# A nanobody against a BrnT family toxin

The surface this nanobody covers combines strands, a short stretch of helix and adjoining loops, with charged side chains beside aromatic and aliphatic ones. It belongs to a BrnT family toxin from the Microgenomates group. All structures and effects on binding here are computed estimates, not measurements.

Target sequence: MTRIKIKKLVWDEWNIKHIEKHNATVREAEEAVKNFITHIKGKNGRYIAMGRSGTRLMSLVVRRISAGVYYPVSVRDSSRKERKEIYEKEKV

Starting nanobody: QVQLVESGGGLVQAGGSLRLSCTASGRTISTYSMAWFRQAPGKEREFLATVGPSGIVTYYMDSVKGRFTISRDKGKNTVYLQMDSLKPEDTAVYYCTALDLRSGPYAYWGQGTQVTVSS

Computed backbone of the complex, before any changes:
């Protein structure tokens, strides 16, 4: 399984405003990437990166722009299905 | 369909400055975010900076933050990259591109403009 490495998120007027619809902020998204847990491959070259901002489990729908640089199309609370994936990865 | 033409590249001494221009034609890009990338020989394309449709919201990679400034015209079909305190490591072909959410981010590419920084 190839693990994506997110070094930088790119923010613009559109995606900052778009994530507010899910009560998410740039700060929370950046924290979730720093506390990265796992990812899954989505459709059309997208990835769903999953991580924590404090106690909040977050999912970032991202597209790769260049090596280590990703564009968040959406940031939200992780779904029930995604939370199950996260918990399984955190088990030993 | 968007056509992008970069210009303003050239040979410059280390510590110098250069201003790149990118002019878009074809479809209106006034609602798109615009970005600059570069590619040095033998390396992948590197994202540098982006500017939103308003011209106000900008983001920079740490490697160029404080040295490079991205901007765009009020008409929004021309984007600039002001490059100050240039280093030999900045030598590359520089490309501008537009964010198109339908085709995926930053799908349109021009021929680029060569920047060479001598020591």
């Amino acid at each position: 399984m190839t693990r994506i490495k997110i070094k930088k998120l790119v923010w613009d007027e559109w995606n900052i405003k778009h994530i507010e619809k899910h009560n998410a902020t740039v700060r929370e998204a950046e924290e979730a990437v720093k506390n990265f847990i796992t990812h899954i491959k989505g459709k059309n070259g997208r990835y769903i990166a999953m991580g924590r901002s404090g106690t909040r489990l977050m999912s970032l729908v991202v597209r790769r722009i260049s090596a280590g640089v990703y564009y968040p199309v959406s940031v939200r609370d992780s779904s029930r299905k995604e939370r199950k994936e996260i918990y399984e990865k955190e088990k030993v | 369909q968007v056509q992008l033409v970069e210009s303003g590249g050239g040979l410059v001494q280390a510590g110098g400055s250069l201003r790149l221009s990118c002019t878009a034609s074809g479809r209106t890009i006034s609602t798109y975010s615009m970005a600059w990338f570069r590619q040095a020989p033998g390396k992948e394309r590197e994202f540098l900076a982006t500017v939103g449709p308003s011209g106000i919201v900008t983001y920079y990679m740490d490697s160029v933050k404080g040295r490079f400034t991205i901007s765009r015209d009020k008409g929004k079909n021309t984007v600039y990259l002001q490059m100050d305190s240039l280093k030999p490591e900045d030598t590359a072909v520089y490309y501008c591109t537009a964010l198109d959410l339908r085709s995926g981010p930053y799908a349109y590419w021009g021929q680029g403009t060569q920047v060479t920084v001598s020591s």

Numbering runs sequentially along each chain, without an antibody scheme. Initially, the binder's CDR1 and CDR2 loops meet target Trp11, Asp12 and Glu13, its CDR3 touches target Tyr71, and its framework covers target residues including Val10, Ile65 and Val69. Each mutant is made from, and compared with, the best design so far.

## Mutant 1

Could T58K, L101N and P105L give the binder a tighter predicted hold?

Prediction: Yes, a tighter hold, and all three carry forward. In CDR3, Leu101 only rests against target Tyr71, whereas Asn101 hydrogen-bonds to target Asp12 and Tyr71 and touches Trp14. An amide plausibly suits these polar partners. Leu105 makes fuller contact with target Arg63 than proline does, and the binder's Ser103 backbone now bonds to that arginine. Position 58 has no steady contact either way.

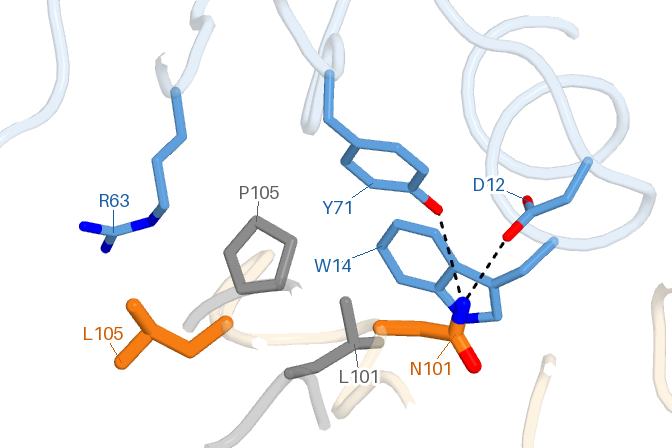
L101N and P105L near target Asp12, Trp14, Arg63 and Tyr71, with old side chains gray, new ones orange and target residues blue. Here and below, any dashes link polar atoms that lie close in one sampled model; the text counts only contacts that most of the models share.

## Mutant 2

True or false: V57I with S103T weakens predicted binding.

Prediction: False; binding barely shifts, and neither is adopted. Ile57 in CDR2 lies against target Asp12 and Glu13 as valine does. Thr103 retains the bond to target Arg63, which uses the binder's backbone.

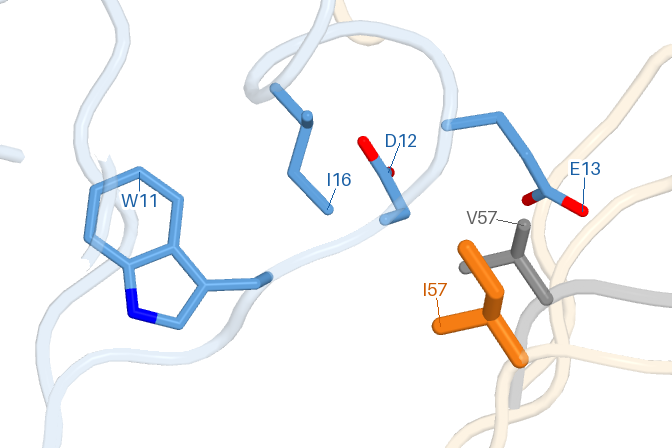
V57I beside target Trp11, Asp12, Glu13 and Ile16.

## Mutant 3

Would G52P and S103G be worth keeping for predicted binding?

Prediction: No, binding declines. Gly103 still bonds to target Arg63, but Pro52 loses glycine's faint contact with target Glu13, and binder Val57 leaves target Asp12 and Glu13. Proline's rigid ring may distort CDR2.

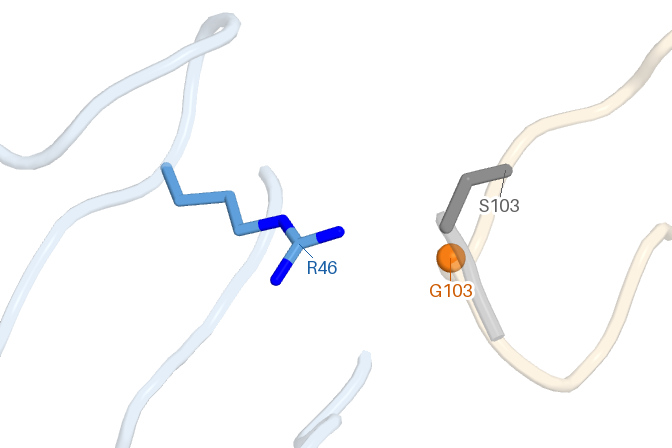
S103G beside target Arg46.

## Mutant 4

Evaluate G52D, N101A and S103K: is the predicted binder better, worse or equivalent?

Prediction: Worse. Asp52 gains contacts but brings negative charge close to target Glu13, while Ala101 cannot make asparagine's bonds to target Asp12 and Tyr71. These likely costs appear to outweigh a new backbone bond from Lys103 to target Arg46.

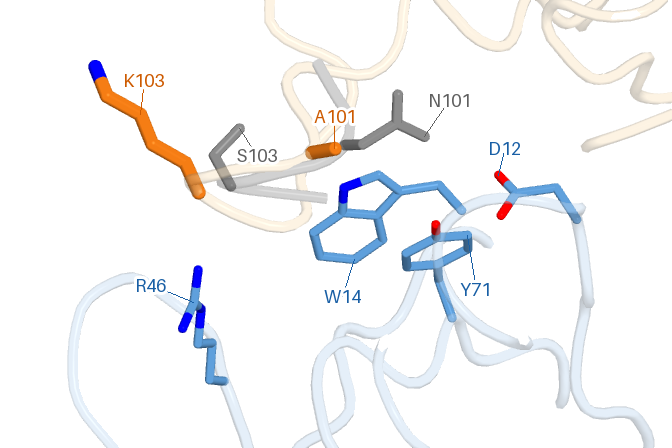
N101A and S103K among target Asp12, Trp14, Arg46 and Tyr71.

## Mutant 5

Could S54K and V57I tighten the modelled hold on the target?

Prediction: Yes, and the pair joins the best design so far. Lys54 trades serine's side-chain hydrogen bond to target Glu13 for contact along that residue, keeping its backbone bond. The backbones of binder Ile56 and Ile57 now bond to Glu13 too. Positive charge may suit this acidic spot, though no salt bridge appears.

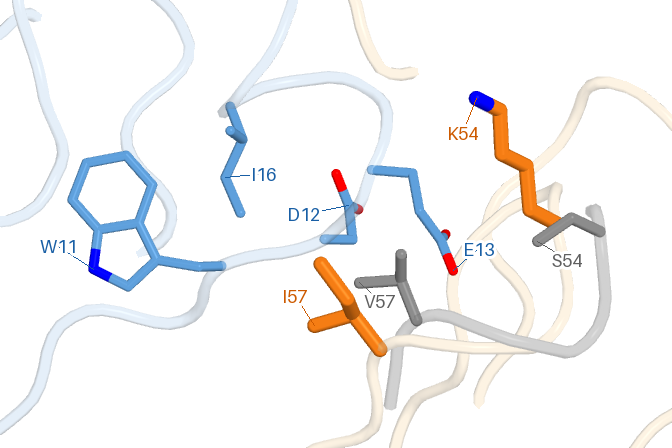
V57I and S54K near target Trp11, Asp12, Glu13 and Ile16.

## Mutant 6

True or false: N101V, R102Y and G104Y make a weaker predicted binder.

Prediction: True, much weaker. Val101 cannot hydrogen-bond to target Asp12 or Tyr71, and Tyr102 gives up arginine's contact with target Trp14. Tyr104 reaches target Trp14, Val73 and Arg63, which glycine at most grazes, but this apparently fails to compensate.

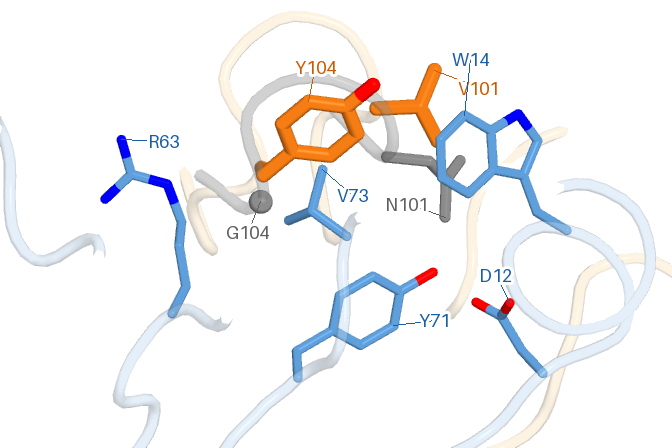
G104Y and N101V among target Asp12, Trp14, Arg63, Tyr71 and Val73.

## Mutant 7

If S33G and N101L were adopted, would predicted binding benefit?

Prediction: No, it falls sharply. Gly33 removes the CDR1 hydroxyl that bonds to target Asp12. Leu101 touches target Trp14 but drops the bonds to Asp12 and Tyr71. The aspartate thus loses both partners, probably a costly loss for a charged group at an interface.

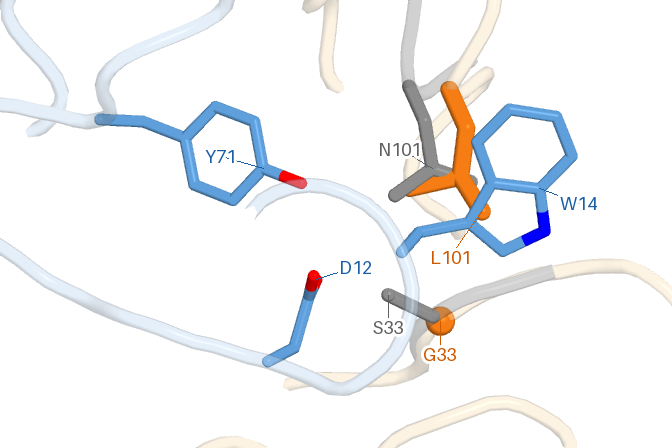
N101L and S33G near target Asp12, Trp14 and Tyr71.

## Mutant 8

Evaluate L99M with Y106I: better, worse or equivalent in predicted binding?

Prediction: Equivalent, so neither is kept. In CDR3, flexible Met99 takes over leucine's contact with target Tyr71. Ile106 loses tyrosine's contact with target Ile65, without an evident net penalty.

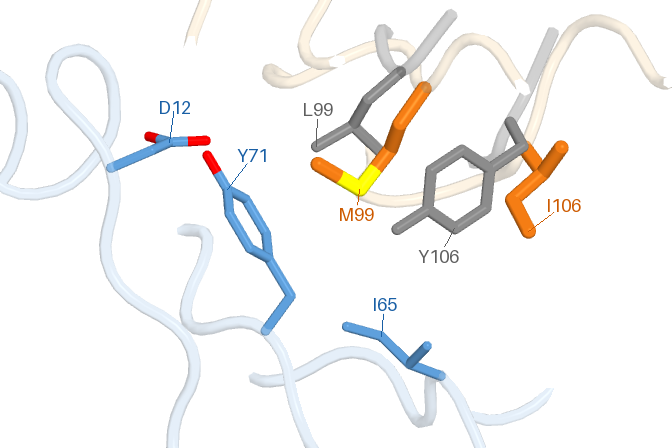
L99M and Y106I with target Asp12, Ile65 and Tyr71.

## Mutant 9

Could L99Y, S103G and G104D give a tighter predicted grip?

Prediction: No, a far looser one. Tyr99 still touches target Tyr71 and adds a bond to Asp12, but binder Asn101 loses its own bond there, perhaps displaced by the ring. Gly103 no longer bonds to target Arg63, and Asp104 finds no steady partner.

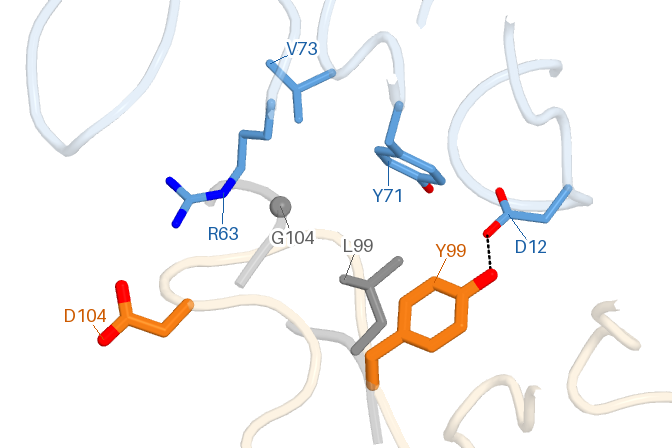
L99Y and G104D near target Asp12, Arg63, Tyr71 and Val73.

## Mutant 10

True or false: L99F with S103A lowers predicted affinity.

Prediction: True, by a wide margin. Phe99 stays against target Tyr71, yet binder Asn101 loses both its hydrogen bonds, again suggesting that a ring at 99 crowds it. The backbone bond at 103 switches from target Arg63 to Arg46.

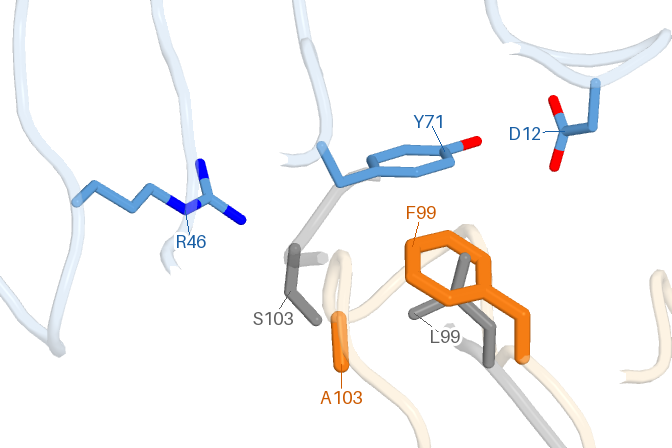
S103A and L99F near target Asp12, Arg46 and Tyr71.

## Mutant 11

Are K54S and Y106F worth adopting for predicted binding?

Prediction: No, binding declines. Ser54 restores a side-chain bond to target Glu13, but the backbone bonds from binder Ile56 and Ile57 disappear. Phe106 touches target Ile65 just as tyrosine does, so losing the lysine is the likelier cause.

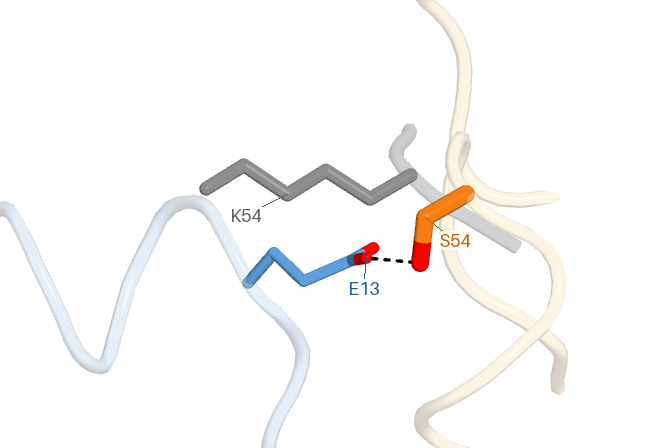
K54S beside target Glu13.

## Mutant 12

Evaluate S33T with G52N: a better, worse or equivalent binder in the model?

Prediction: Much worse. Thr33 keeps the bond to target Asp12, and Asn52, like glycine, only brushes target Asp12 and Glu13. Binder residues 53, 56 and 57 lose contacts or bonds with Glu13. Extra bulk may shift CDR2, but the contacts do not clearly explain so large a drop.

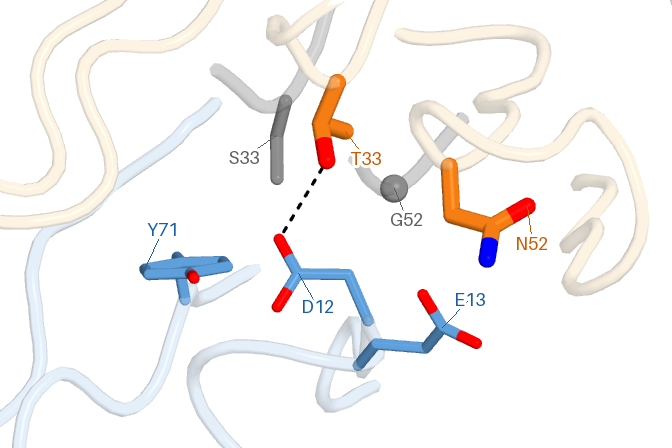
G52N and S33T near target Asp12, Glu13 and Tyr71.

## Mutant 13

Could I57N, N101Y and Y106F strengthen the computed hold?

Prediction: No, it loosens greatly. Asn57 stays against target Asp12 and Glu13 without isoleucine's backbone bond. Tyr101 lies against target Trp14 and Tyr71 but makes neither of asparagine's hydrogen bonds, perhaps because its hydroxyl reaches too far. Phe106 preserves the contact with target Ile65.

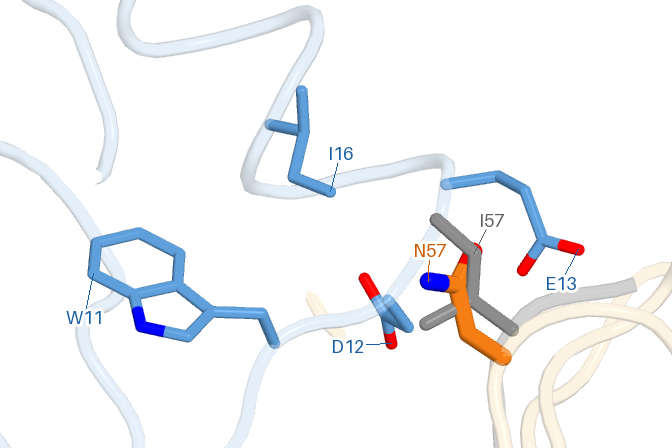
I57N beside target Trp11, Asp12, Glu13 and Ile16.

## Mutant 14

True or false: G52A with L105Q weakens modelled binding.

Prediction: False; it hardly moves, and neither is retained. Small Ala52 settles against target Asp12, and Gln105 replaces leucine against target Arg63. Binder Ile56 and Ile57 lose their bonds to target Glu13, possibly offset by binder Tyr59 gaining contacts with target Lys8 and Trp11.

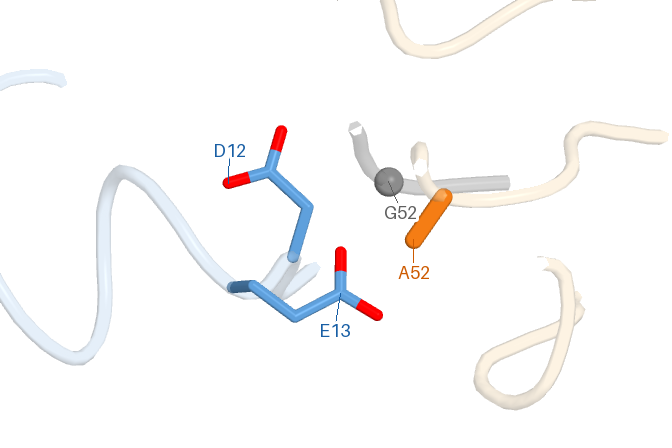
G52A beside target Asp12 and Glu13.

## Mutant 15

Would G52E, I56V and G104R be worth keeping for predicted affinity?

Prediction: No, affinity declines. Arg104 gains a salt bridge to target Asp12 and contacts with Trp14, Tyr71 and Val73, but binder Ser33 loses its bond to Asp12. Val56 loses the backbone bond to target Glu13, and Glu52 sits near that like charge, probably repelling it.

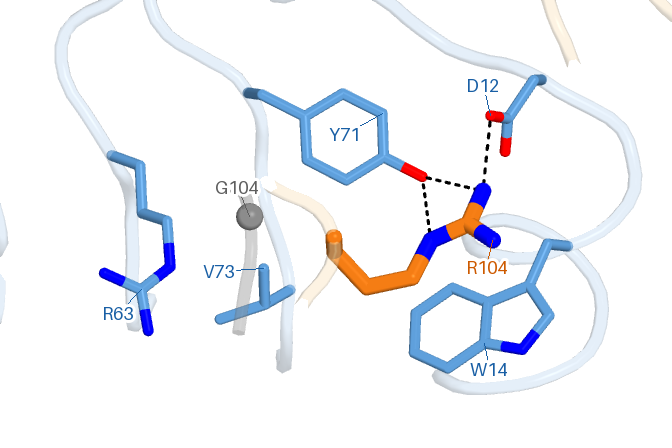
G104R among target Asp12, Trp14, Arg63, Tyr71 and Val73.

## Mutant 16

Evaluate L99I, N101W and S103L: is predicted binding better, worse or equivalent?

Prediction: Far worse. Ile99 still touches target Tyr71, and Leu103 still bonds to target Arg63. The clearest loss is at 101, where bulky tryptophan meets target Trp14 but bonds to neither Asp12 nor Tyr71.

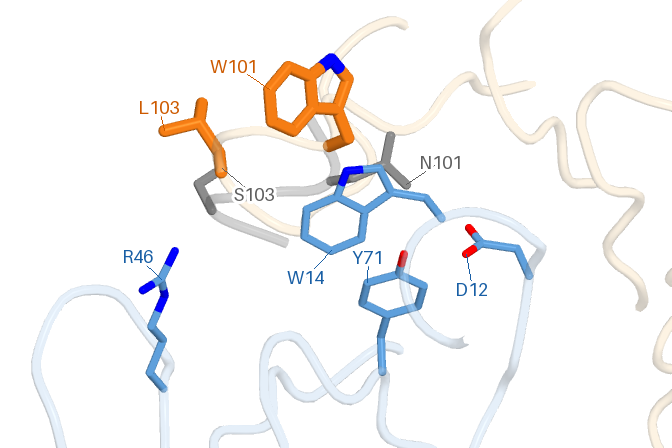
N101W and S103L near target Asp12, Trp14, Arg46 and Tyr71.

## Mutant 17

Could P53I, N101Y and L105I give a firmer predicted hold?

Prediction: No, a much looser one. Tyr101 again lacks asparagine's bonds. Unlike proline, Ile53 can donate a backbone hydrogen bond, and it bonds to target Glu13, but binder Ile56 and Ile57 stop doing so. Ile105 remains against target Arg63.

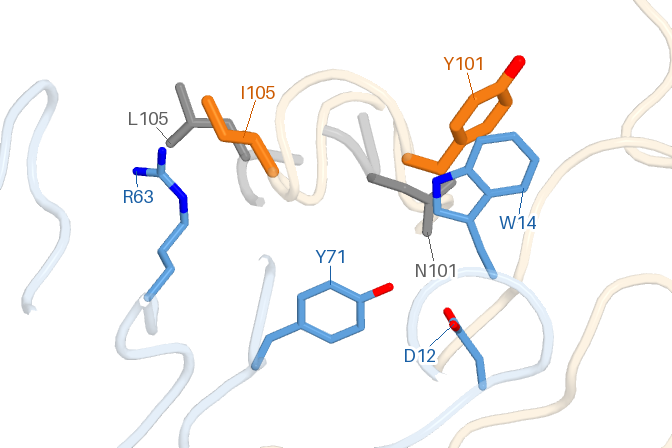
N101Y and L105I near target Asp12, Trp14, Arg63 and Tyr71.

## Mutant 18

True or false: I56R with L99V makes the predicted binding weaker.

Prediction: True, far weaker. Arg56 forms a salt bridge with target Glu13, but the backbone bonds from 56 and 57 go. Shorter Val99 no longer reaches target Tyr71, and binder Asn101 loses its bond to target Asp12, suggesting that leucine helps position it.

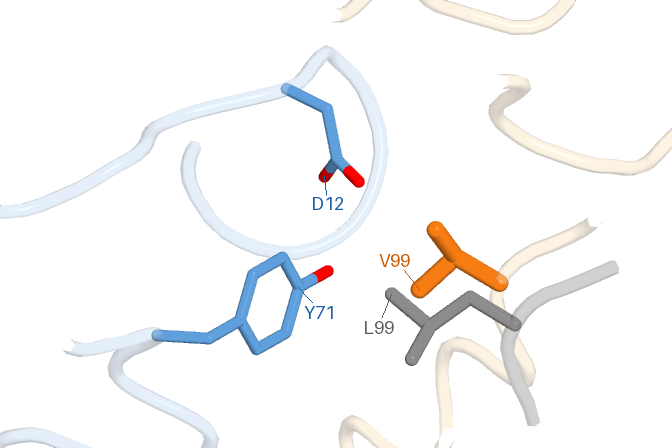
L99V near target Asp12 and Tyr71.

## Mutant 19

If S103T and Y106F were adopted, would they be worth keeping for predicted binding?

Prediction: Yes, binding improves, and both are kept. Thr103 maintains the backbone bond to target Arg63, and Phe106, lacking tyrosine's hydroxyl, still lies against hydrophobic target Ile65. These unchanged contacts do not explain the gain, and neither change is tested alone.

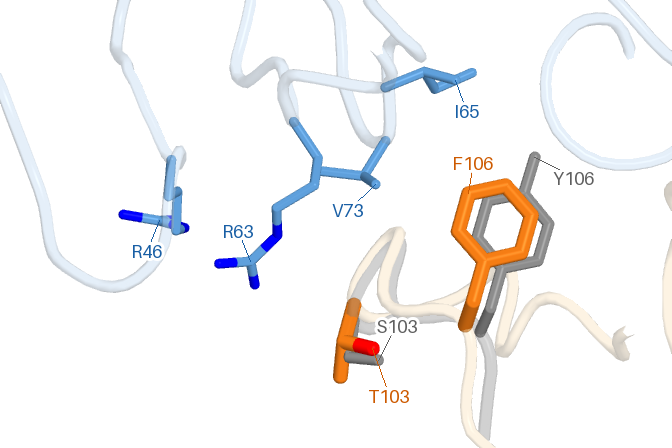
S103T and Y106F among target Arg46, Arg63, Ile65 and Val73.

## What does this target want from a binder?

Mutant 19 is the best design overall, with a confidently modelled interface and far better predicted binding than the start. It carries S54K, V57I, T58K, L101N, S103T, P105L and Y106F.

Final sequence: QVQLVESGGGLVQAGGSLRLSCTASGRTISTYSMAWFRQAPGKEREFLATVGPKGIIKYYMDSVKGRFTISRDKGKNTVYLQMDSLKPEDTAVYYCTALDNRTGLFAYWGQGTQVTVSS

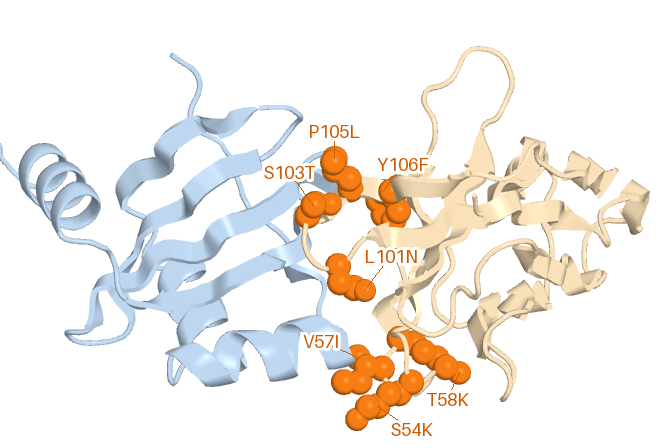
The whole final complex, with the target pale blue, the binder pale orange and side chains that differ from the start as orange spheres.

Because changes come in groups, individual credit is an inference. The predictions favor compact polar partners for target Asp12: binder Ser33 and especially Asn101, which also bonds to target Tyr71. Every mutant replacing that asparagine fares worse. Nearby, leucine or methionine at binder position 99 suits Tyr71, while aromatic or beta-branched residues there accompany large losses.

Around target Glu13, the predictions favor binder Lys54, backbone bonds from Ile56 and Ile57, and a tiny residue at 52. Along the target's strands, they favor the binder's Thr103 backbone and Leu105 against Arg63, with Phe106 and framework Phe47 against Ile65.

They argue against acidic residues beside target Glu13, proline or bulk at binder position 52, and new contacts, even salt bridges, that come at the expense of the hydrogen bonds around target Asp12.